# Designing a minibinder against a ferroxidase from Neoptera

Target sequence: MKYRLELLRDQLFVASLSRKLSICTGPLYVPAEGIEPVVFEKICSETLESLFEYFEELIDQSPQLKGADITFSDGVLTVALGSNYGTYVINRQTPNKQIWLSSPISGPKRYDLELKNGGYWVYKHDGVSLHNLLQNEISKIVDNVDFKSCAHSVV

Starting binder: SIYRINAANQIMIINALQAIRRKGKEEVSDELEMLYELMRSSGTESDLKLADKLFSLDPDSEEFDELIDKLIERAEKRLQEYRELAEQ

Here is the predicted structure of the unmutated complex.
Amino acid sequence: MKYRLELLRDQLFVASLSRKLSICTGPLYVPAEGIEPVVFEKICSETLESLFEYFEELIDQSPQLKGADITFSDGVLTVALGSNYGTYVINRQTPNKQIWLSSPISGPKRYDLELKNGGYWVYKHDGVSLHNLLQNEISKIVDNVDFKSCAHSVV
Amino acid sequence: SIYRINAANQIMIINALQAIRRKGKEEVSDELEMLYELMRSSGTESDLKLADKLFSLDPDSEEFDELIDKLIERAEKRLQEYRELAEQ
Repeated sequence: MKYRLELLRDQLFVASLSRKLSICTGPLYVPAEGIEPVVFEKICSETLESLFEYFEELIDQSPQLKGADITFSDGVLTVALGSNYGTYVINRQTPNKQIWLSSPISGPKRYDLELKNGGYWVYKHDGVSLHNLLQNEISKIVDNVDFKSCAHSVV
Repeated sequence: SIYRINAANQIMIINALQAIRRKGKEEVSDELEMLYELMRSSGTESDLKLADKLFSLDPDSEEFDELIDKLIERAEKRLQEYRELAEQ
């Protein structure tokens, strides 16, 4: 473990420097391979707005979530499900053209935009979509969860 | 507002630290990379230095757990402060 953590730290320093250099070289050096900023912003906004509305619906309809709180502002969606279930954060990361998820269950993940099928969000390391991760985790808390109904969910 | 964004960053730091502790000796490279980016963007140099110590500690050790707890406590204090500022 200690050896793996030291190797990881070296990789983190290299990755951090790489990103700083990318920012310095301008917007054309894009990790998401040339996705137009306007396209990213539109799909990301639609995604987060749709998730916000769906979580509101779930909270309103679910007795298990009484007292939950949800806020959406400035590209940051915060879903506080209480001390028993924790707080999800889903937010826009414009410089990286990503959505970042912070799950109290599975931790942080960075999602890339895949433009096929009108756009959806994929975690590179396992191929699982943002909405599929949410489906798996939230369905353990409330009944009748269907994140496929959200924008940019991909079936 | 900037204060709501900063509060969300602290929640993300807390969740990342909890995930790192839960995974123990398992692969945590993505969690650590995101933790570093969040701490750097939150503007706290002392937390970065403390987080560096995680790399030298055994994940099963009491010292590792204590450092995680310390980092979480610091993030919780900043979270509370940002929430108060966001309500003004």

The structures and binding effects described here may be plausible, but all are computed and none is measured.

## Helix 2 and the target's charged surface

What does A19K+E37K do, when binder A19 only grazes target G107 and P108, and binder E37 forms a salt bridge with target R19 and rests against W100? Predicted binding is much weaker. K19 gains a hydrogen bond to the target's S106 backbone, but K37 loses the bridge and sits near target R110. Charge repulsion may contribute, though either replacement could be responsible.

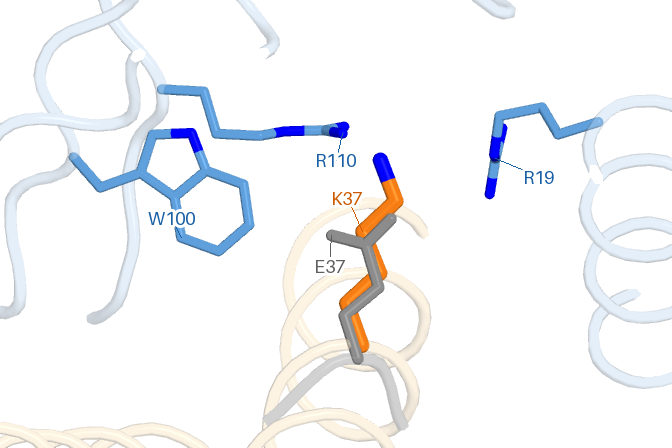
E37K near target R19, W100 and R110, with the old side chain gray, the new one orange and target residues blue. Each close-up shows one of several predicted models, with close polar atoms joined by dashes; the description keeps to bonds found in a majority of the models.

How does R4A+E37R fare, replacing the same glutamate and an arginine that brushes target S73? Predicted affinity falls. A4 has no steady contact, and R37 keeps touching W100 but now faces target R19 with a like charge, a plausible cost that the pairing leaves unproven.

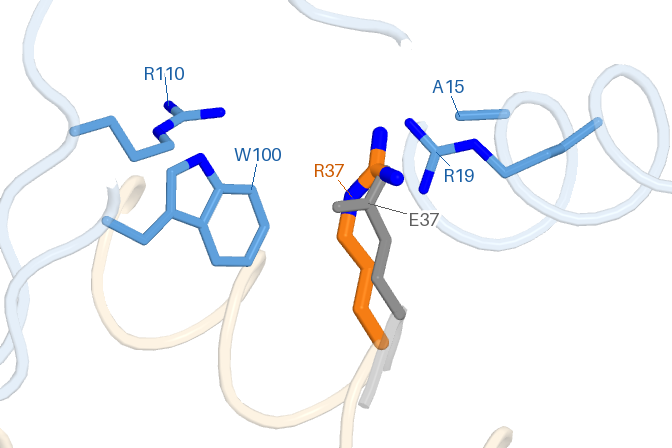
E37R with target A15, R19, W100 and R110.

What about E31V+E37H, which again changes the salt-bridging E37, along with binder E31 against target P108? This design is less likely to bind, by the model. V31 and H37 still touch P108 and W100 respectively, but the R19 bridge disappears, as does a hydrogen bond from binder D30 to target Y123. Either loss might matter.

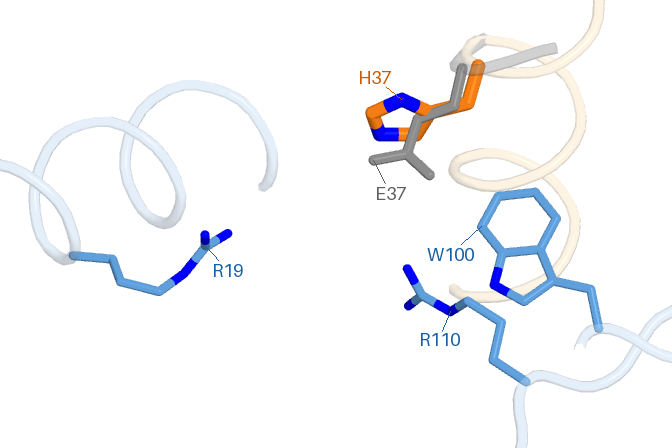
E37H with target R19, W100 and R110.

Binder E33 touches target L12 and forms a salt bridge with R110, so what follows from E33K? The replacement is predicted to be damaging. K33 lies against R110, probably turning attraction into repulsion, and binder S29, E37 and F55 lose contacts too.

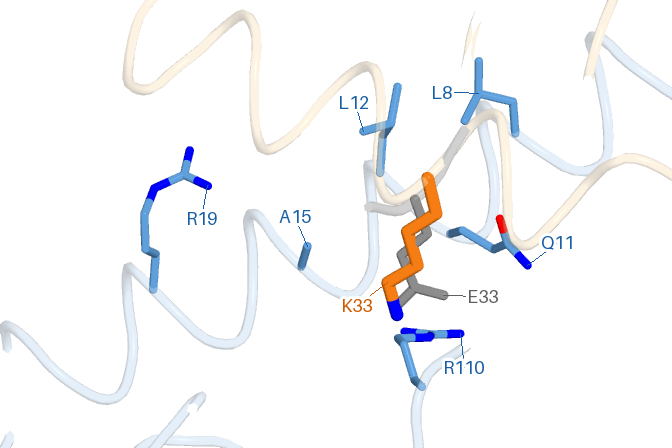
E33K with target L8, Q11, L12, A15, R19 and R110.

What does E31V do alone, where the glutamate leans on target P108? Predicted binding is weaker. Valine keeps that contact, so the contacts offer no explanation, but this replacement could account for the decline with E31V+E37H. The starting binder remains the parent sequence.

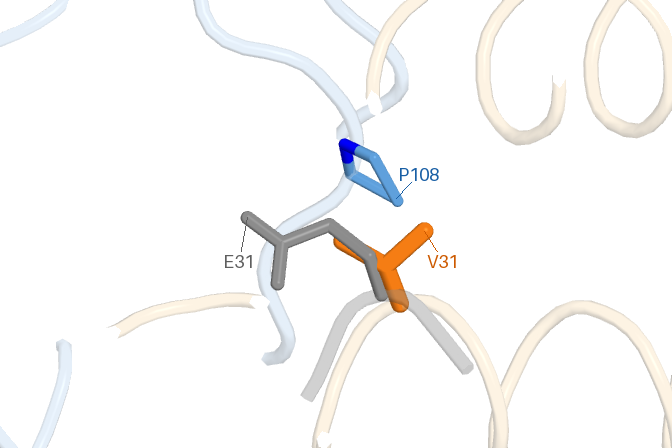
E31V beside target P108.

## The surface around target W100 and S102

Binder L38 rests on target W100; what happens with L38F? Predicted affinity rises, and L38F enters the parent sequence. F38 touches both W100 and P108. Its larger, flat ring probably covers more of the nonpolar surface that these two target rings present.

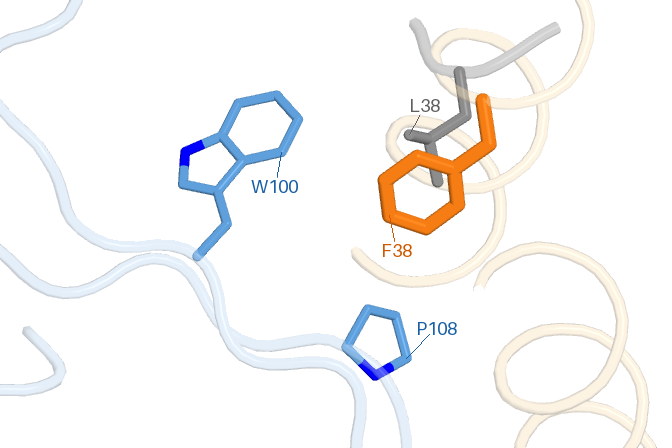
L38F with target W100 and P108.

How does M12P fare in helix 1, where the methionine lies against target V89 and S102? It is predicted to be severely damaging. P12 touches only S102, and binder E37 loses contact with W100. Proline has little reach and lacks the backbone NH that a helix uses for hydrogen bonding, so it may also distort the binder.

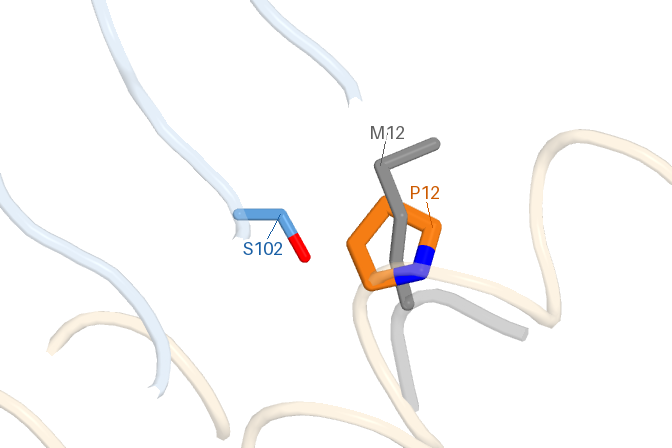
M12P near target S102, with the old binder overlaid on the new pose.

And M12I+E31Q, changing that methionine and the glutamate on target P108? Predicted affinity falls. I12 keeps V89 and S102, and Q31 adds a hydrogen bond to the target's S106 backbone, while binder E37 again leaves W100. Isoleucine's branching near the backbone may fit poorly, but neither replacement is tested alone.

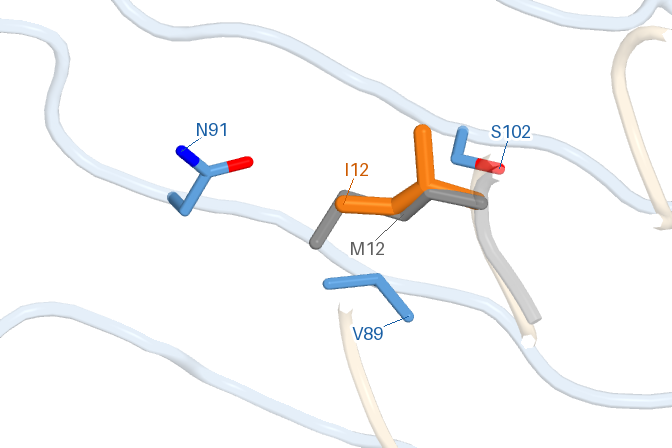
M12I with target V89, N91 and S102, the old binder overlaid on the new pose.

Binder M34 nestles among target W100, P108, K109 and R110, so what comes of M34Y? The design is far less likely to bind, by the model. Y34 loses K109 and the binder shifts, although its E37 gains a salt bridge with R110. A bulky, rigid ring probably fits this spot less well than flexible methionine.

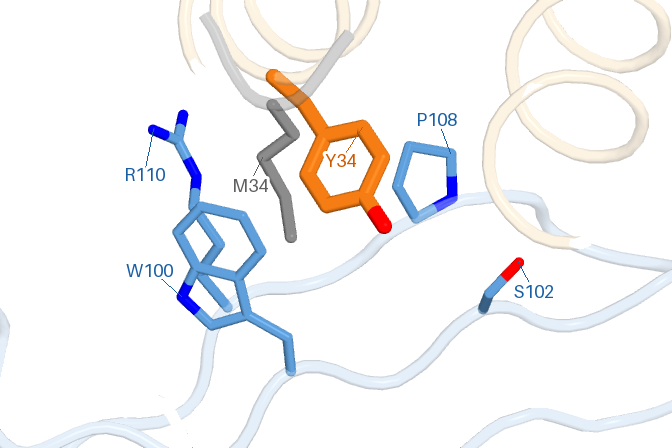
M34Y with target W100, S102, P108 and R110, the old binder overlaid on the new pose.

## Helix 1 and the target's 103–107 loop

What is the effect of A16T+R22F, when binder A16 touches target P108 and binder R22 hydrogen-bonds to the backbone of P104 and I105? Predicted binding is much weaker. The pose changes, with T16 still on P108 and F22 making no steady contact. Phenylalanine cannot supply arginine's hydrogen bonds, a likely cost, though threonine could also crowd its site.

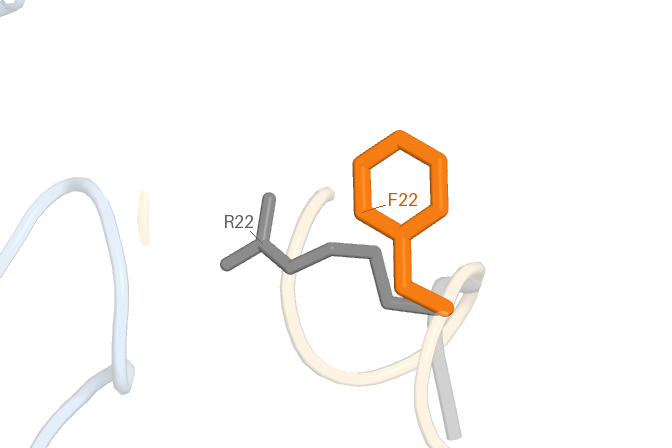
R22F, with the old binder overlaid on the new pose and no target residue close enough to draw.

What about M12Q+A19Y, replacing the methionine on target V89 and S102 and the alanine that skims S106, G107 and P108? The pair is predicted to be advantageous, and both join L38F in the parent sequence. Q12 keeps methionine's contacts and adds a hydrogen bond to target N91, while Y19 settles against S106 and G107. The binder shifts and its D30 loses the bond to target Y123. Glutamine's amide and tyrosine's broad ring may both help, but their shares are unknown.

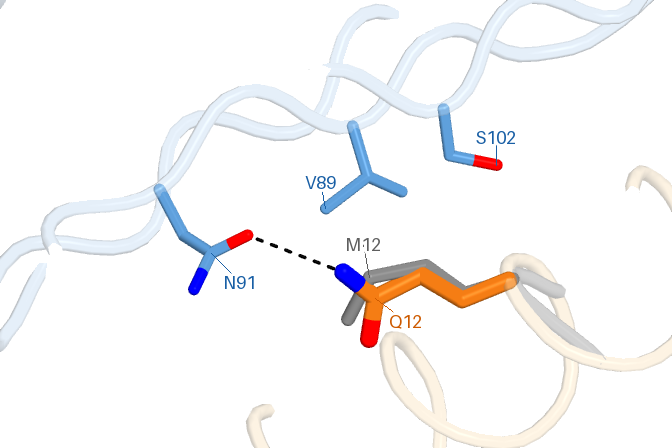
M12Q with target V89, N91 and S102, the old binder overlaid on the new pose.

Across in helix 2, binder D30 forms a salt bridge with target R110 and binder E31 touches P108; what does D30E+E31S do? Predicted affinity is about the same, so the parent sequence stays. In a shifted pose, the longer E30 keeps the bridge and hydrogen-bonds to target Y123 and H125, while S31 still touches P108. Position 31 therefore does not seem to require a charge.

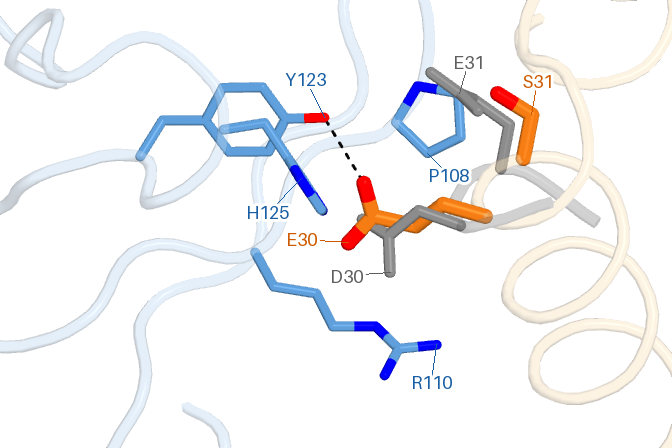
D30E+E31S with target P108, R110, Y123 and H125.

How does Y19R fare, where the binder's tyrosine lies along target S106 and G107? Predicted affinity falls sharply. The arginine keeps those contacts and hydrogen-bonds to the target's I105 backbone, but the binder moves: its Q12 loses the N91 bond and its N15 leaves S103 and P104. A ring seems to seat helix 1 better than a long, positive side chain, consistent with the earlier design containing A19K.

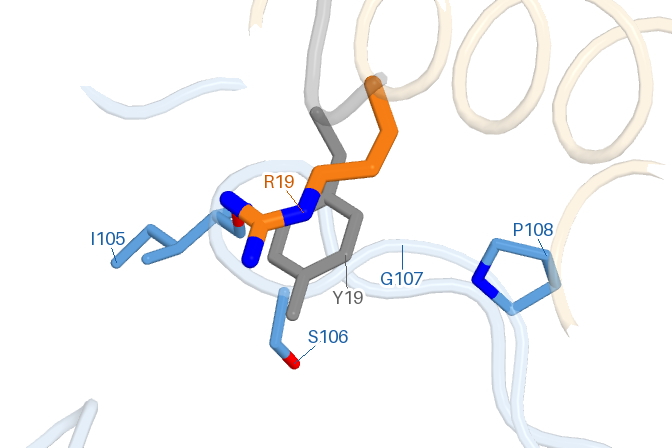
Binder Y19R with target I105, S106, G107 and P108.

## The center and edges of the interface

Neither L32 nor R74 of the binder steadily touches the target in the parent sequence, so what does L32M+R74N do? It is predicted to be tolerated, with no clear gain, and is not kept. The pose shifts, but neither new residue makes a lasting contact, which probably explains the small effect.

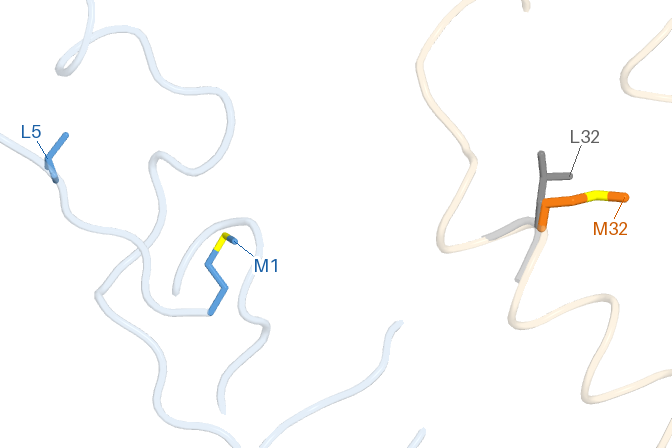
L32M near target M1 and L5.

What follows from Q12L+M34E, when binder Q12 touches target V89 and S102 and bonds to N91, and binder M34 sits among W100, P108, K109 and R110? Predicted binding is weaker. L12 adds contact with W100 but cannot hydrogen-bond to N91. E34 leaves W100, gaining a salt bridge with R110 and hydrogen bonds to its backbone and to Y123. The binder shifts, and its I11 and N15 lose contacts. Partly burying a charge may cost more than the new bonds return, though leucine could share the blame.

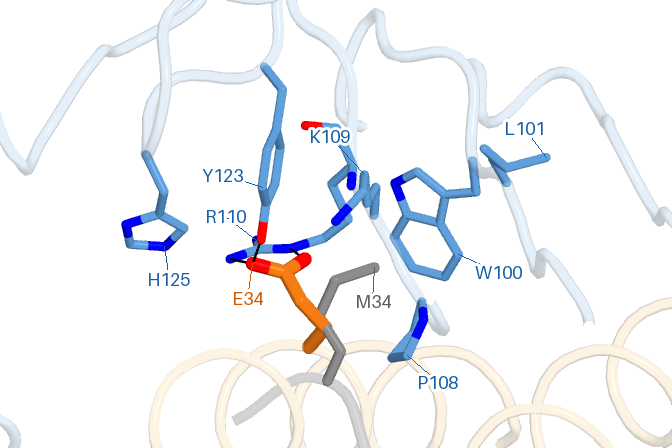
M34E with target W100, L101, P108, K109, R110, Y123 and H125.

What happens with E26L, in a binder loop position with no steady target contact? Predicted binding is essentially unchanged, and the replacement is left behind. L26 also stays clear of the target, although the pose shifts and binder D30 gains a hydrogen bond to target H125.

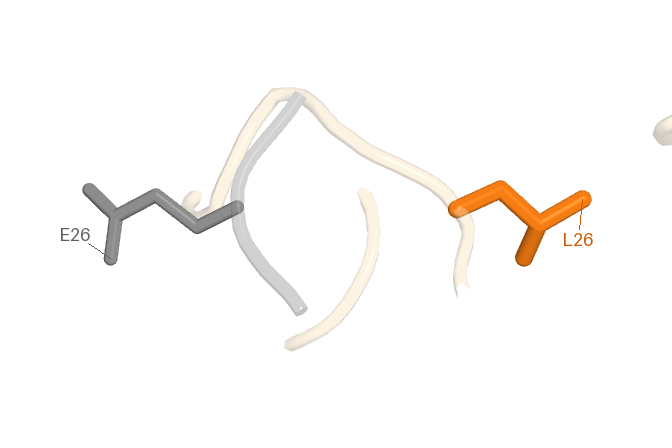
E26L, with the old binder overlaid on the new pose and no target residue near enough to show.

How does D30E fare alone, at the aspartate paired with target R110? The design is about as likely to bind as the parent sequence, by the model, and is not adopted. E30 again keeps the bridge and bonds to Y123 and H125. The extra bonds may merely offset the cost of ordering a longer side chain.

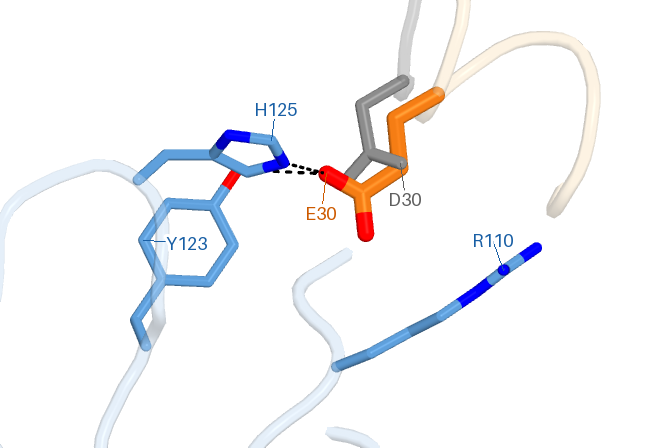
D30E with target R110, Y123 and H125.

And Q18R, at a helix 1 glutamine with no lasting target contact? Predicted affinity holds about level, and the parent sequence is retained. The pose moves, but R18 finds no steady partner, so its charge probably matters little.

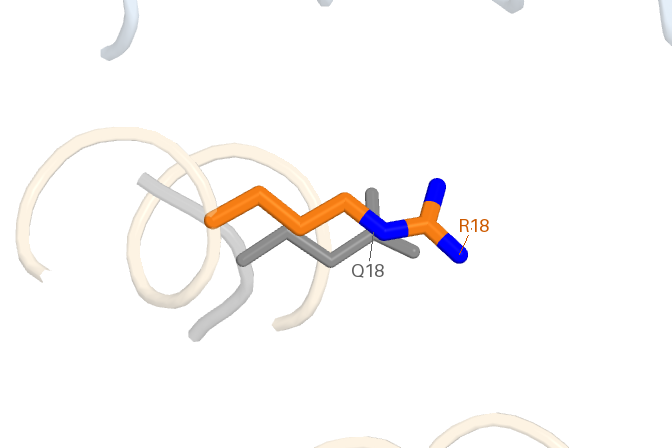
Q18R, with no target residue close enough to draw.

## What this target wants from a binder

The best design carries M12Q+A19Y+L38F. Its predicted binding is much stronger than the starting binder's, and its interface is modelled with confidence.

Final sequence: SIYRINAANQIQIINALQYIRRKGKEEVSDELEMLYEFMRSSGTESDLKLADKLFSLDPDSEEFDELIDKLIERAEKRLQEYRELAEQ

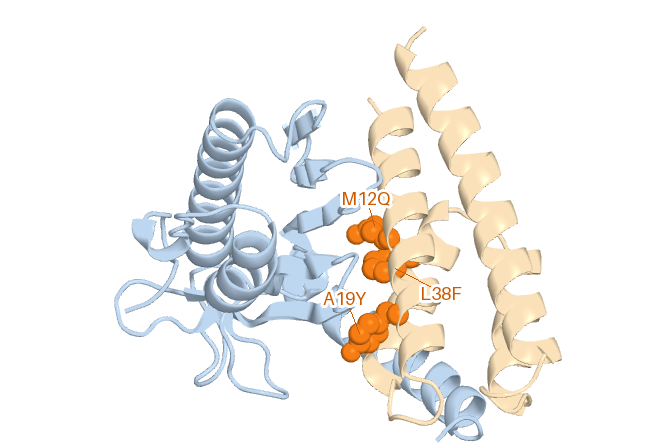
The final complex, with the target pale blue, the binder pale orange and side chains that differ from the start as orange spheres.

The predictions favor nonpolar cover for target W100 and P108, with flexible methionine at binder position 34 and phenylalanine at 38. In helix 1, they favor glutamine at 12, reaching target N91, together with tyrosine at 19 against S106 and G107. Binder R22 seems worth keeping for its hydrogen bonds to the target loop, as does the untested N15, which bonds to the T87 backbone and S102.

Near target R110, the predictions favor an acidic binder residue at 33 and accept either acid at 30. Glutamate is also the safest choice at 37, although every replacement there comes paired with another and its R19 bridge is absent from the final model.

They disfavor proline at 12, arginine at 19, valine at 31, lysine at 33, tyrosine at 34 and probably positive charge at 37. The replacements at 18, 26, 32 and 74, which make no steady target contact, change little, and extra hydrogen bonds do not by themselves raise predicted affinity.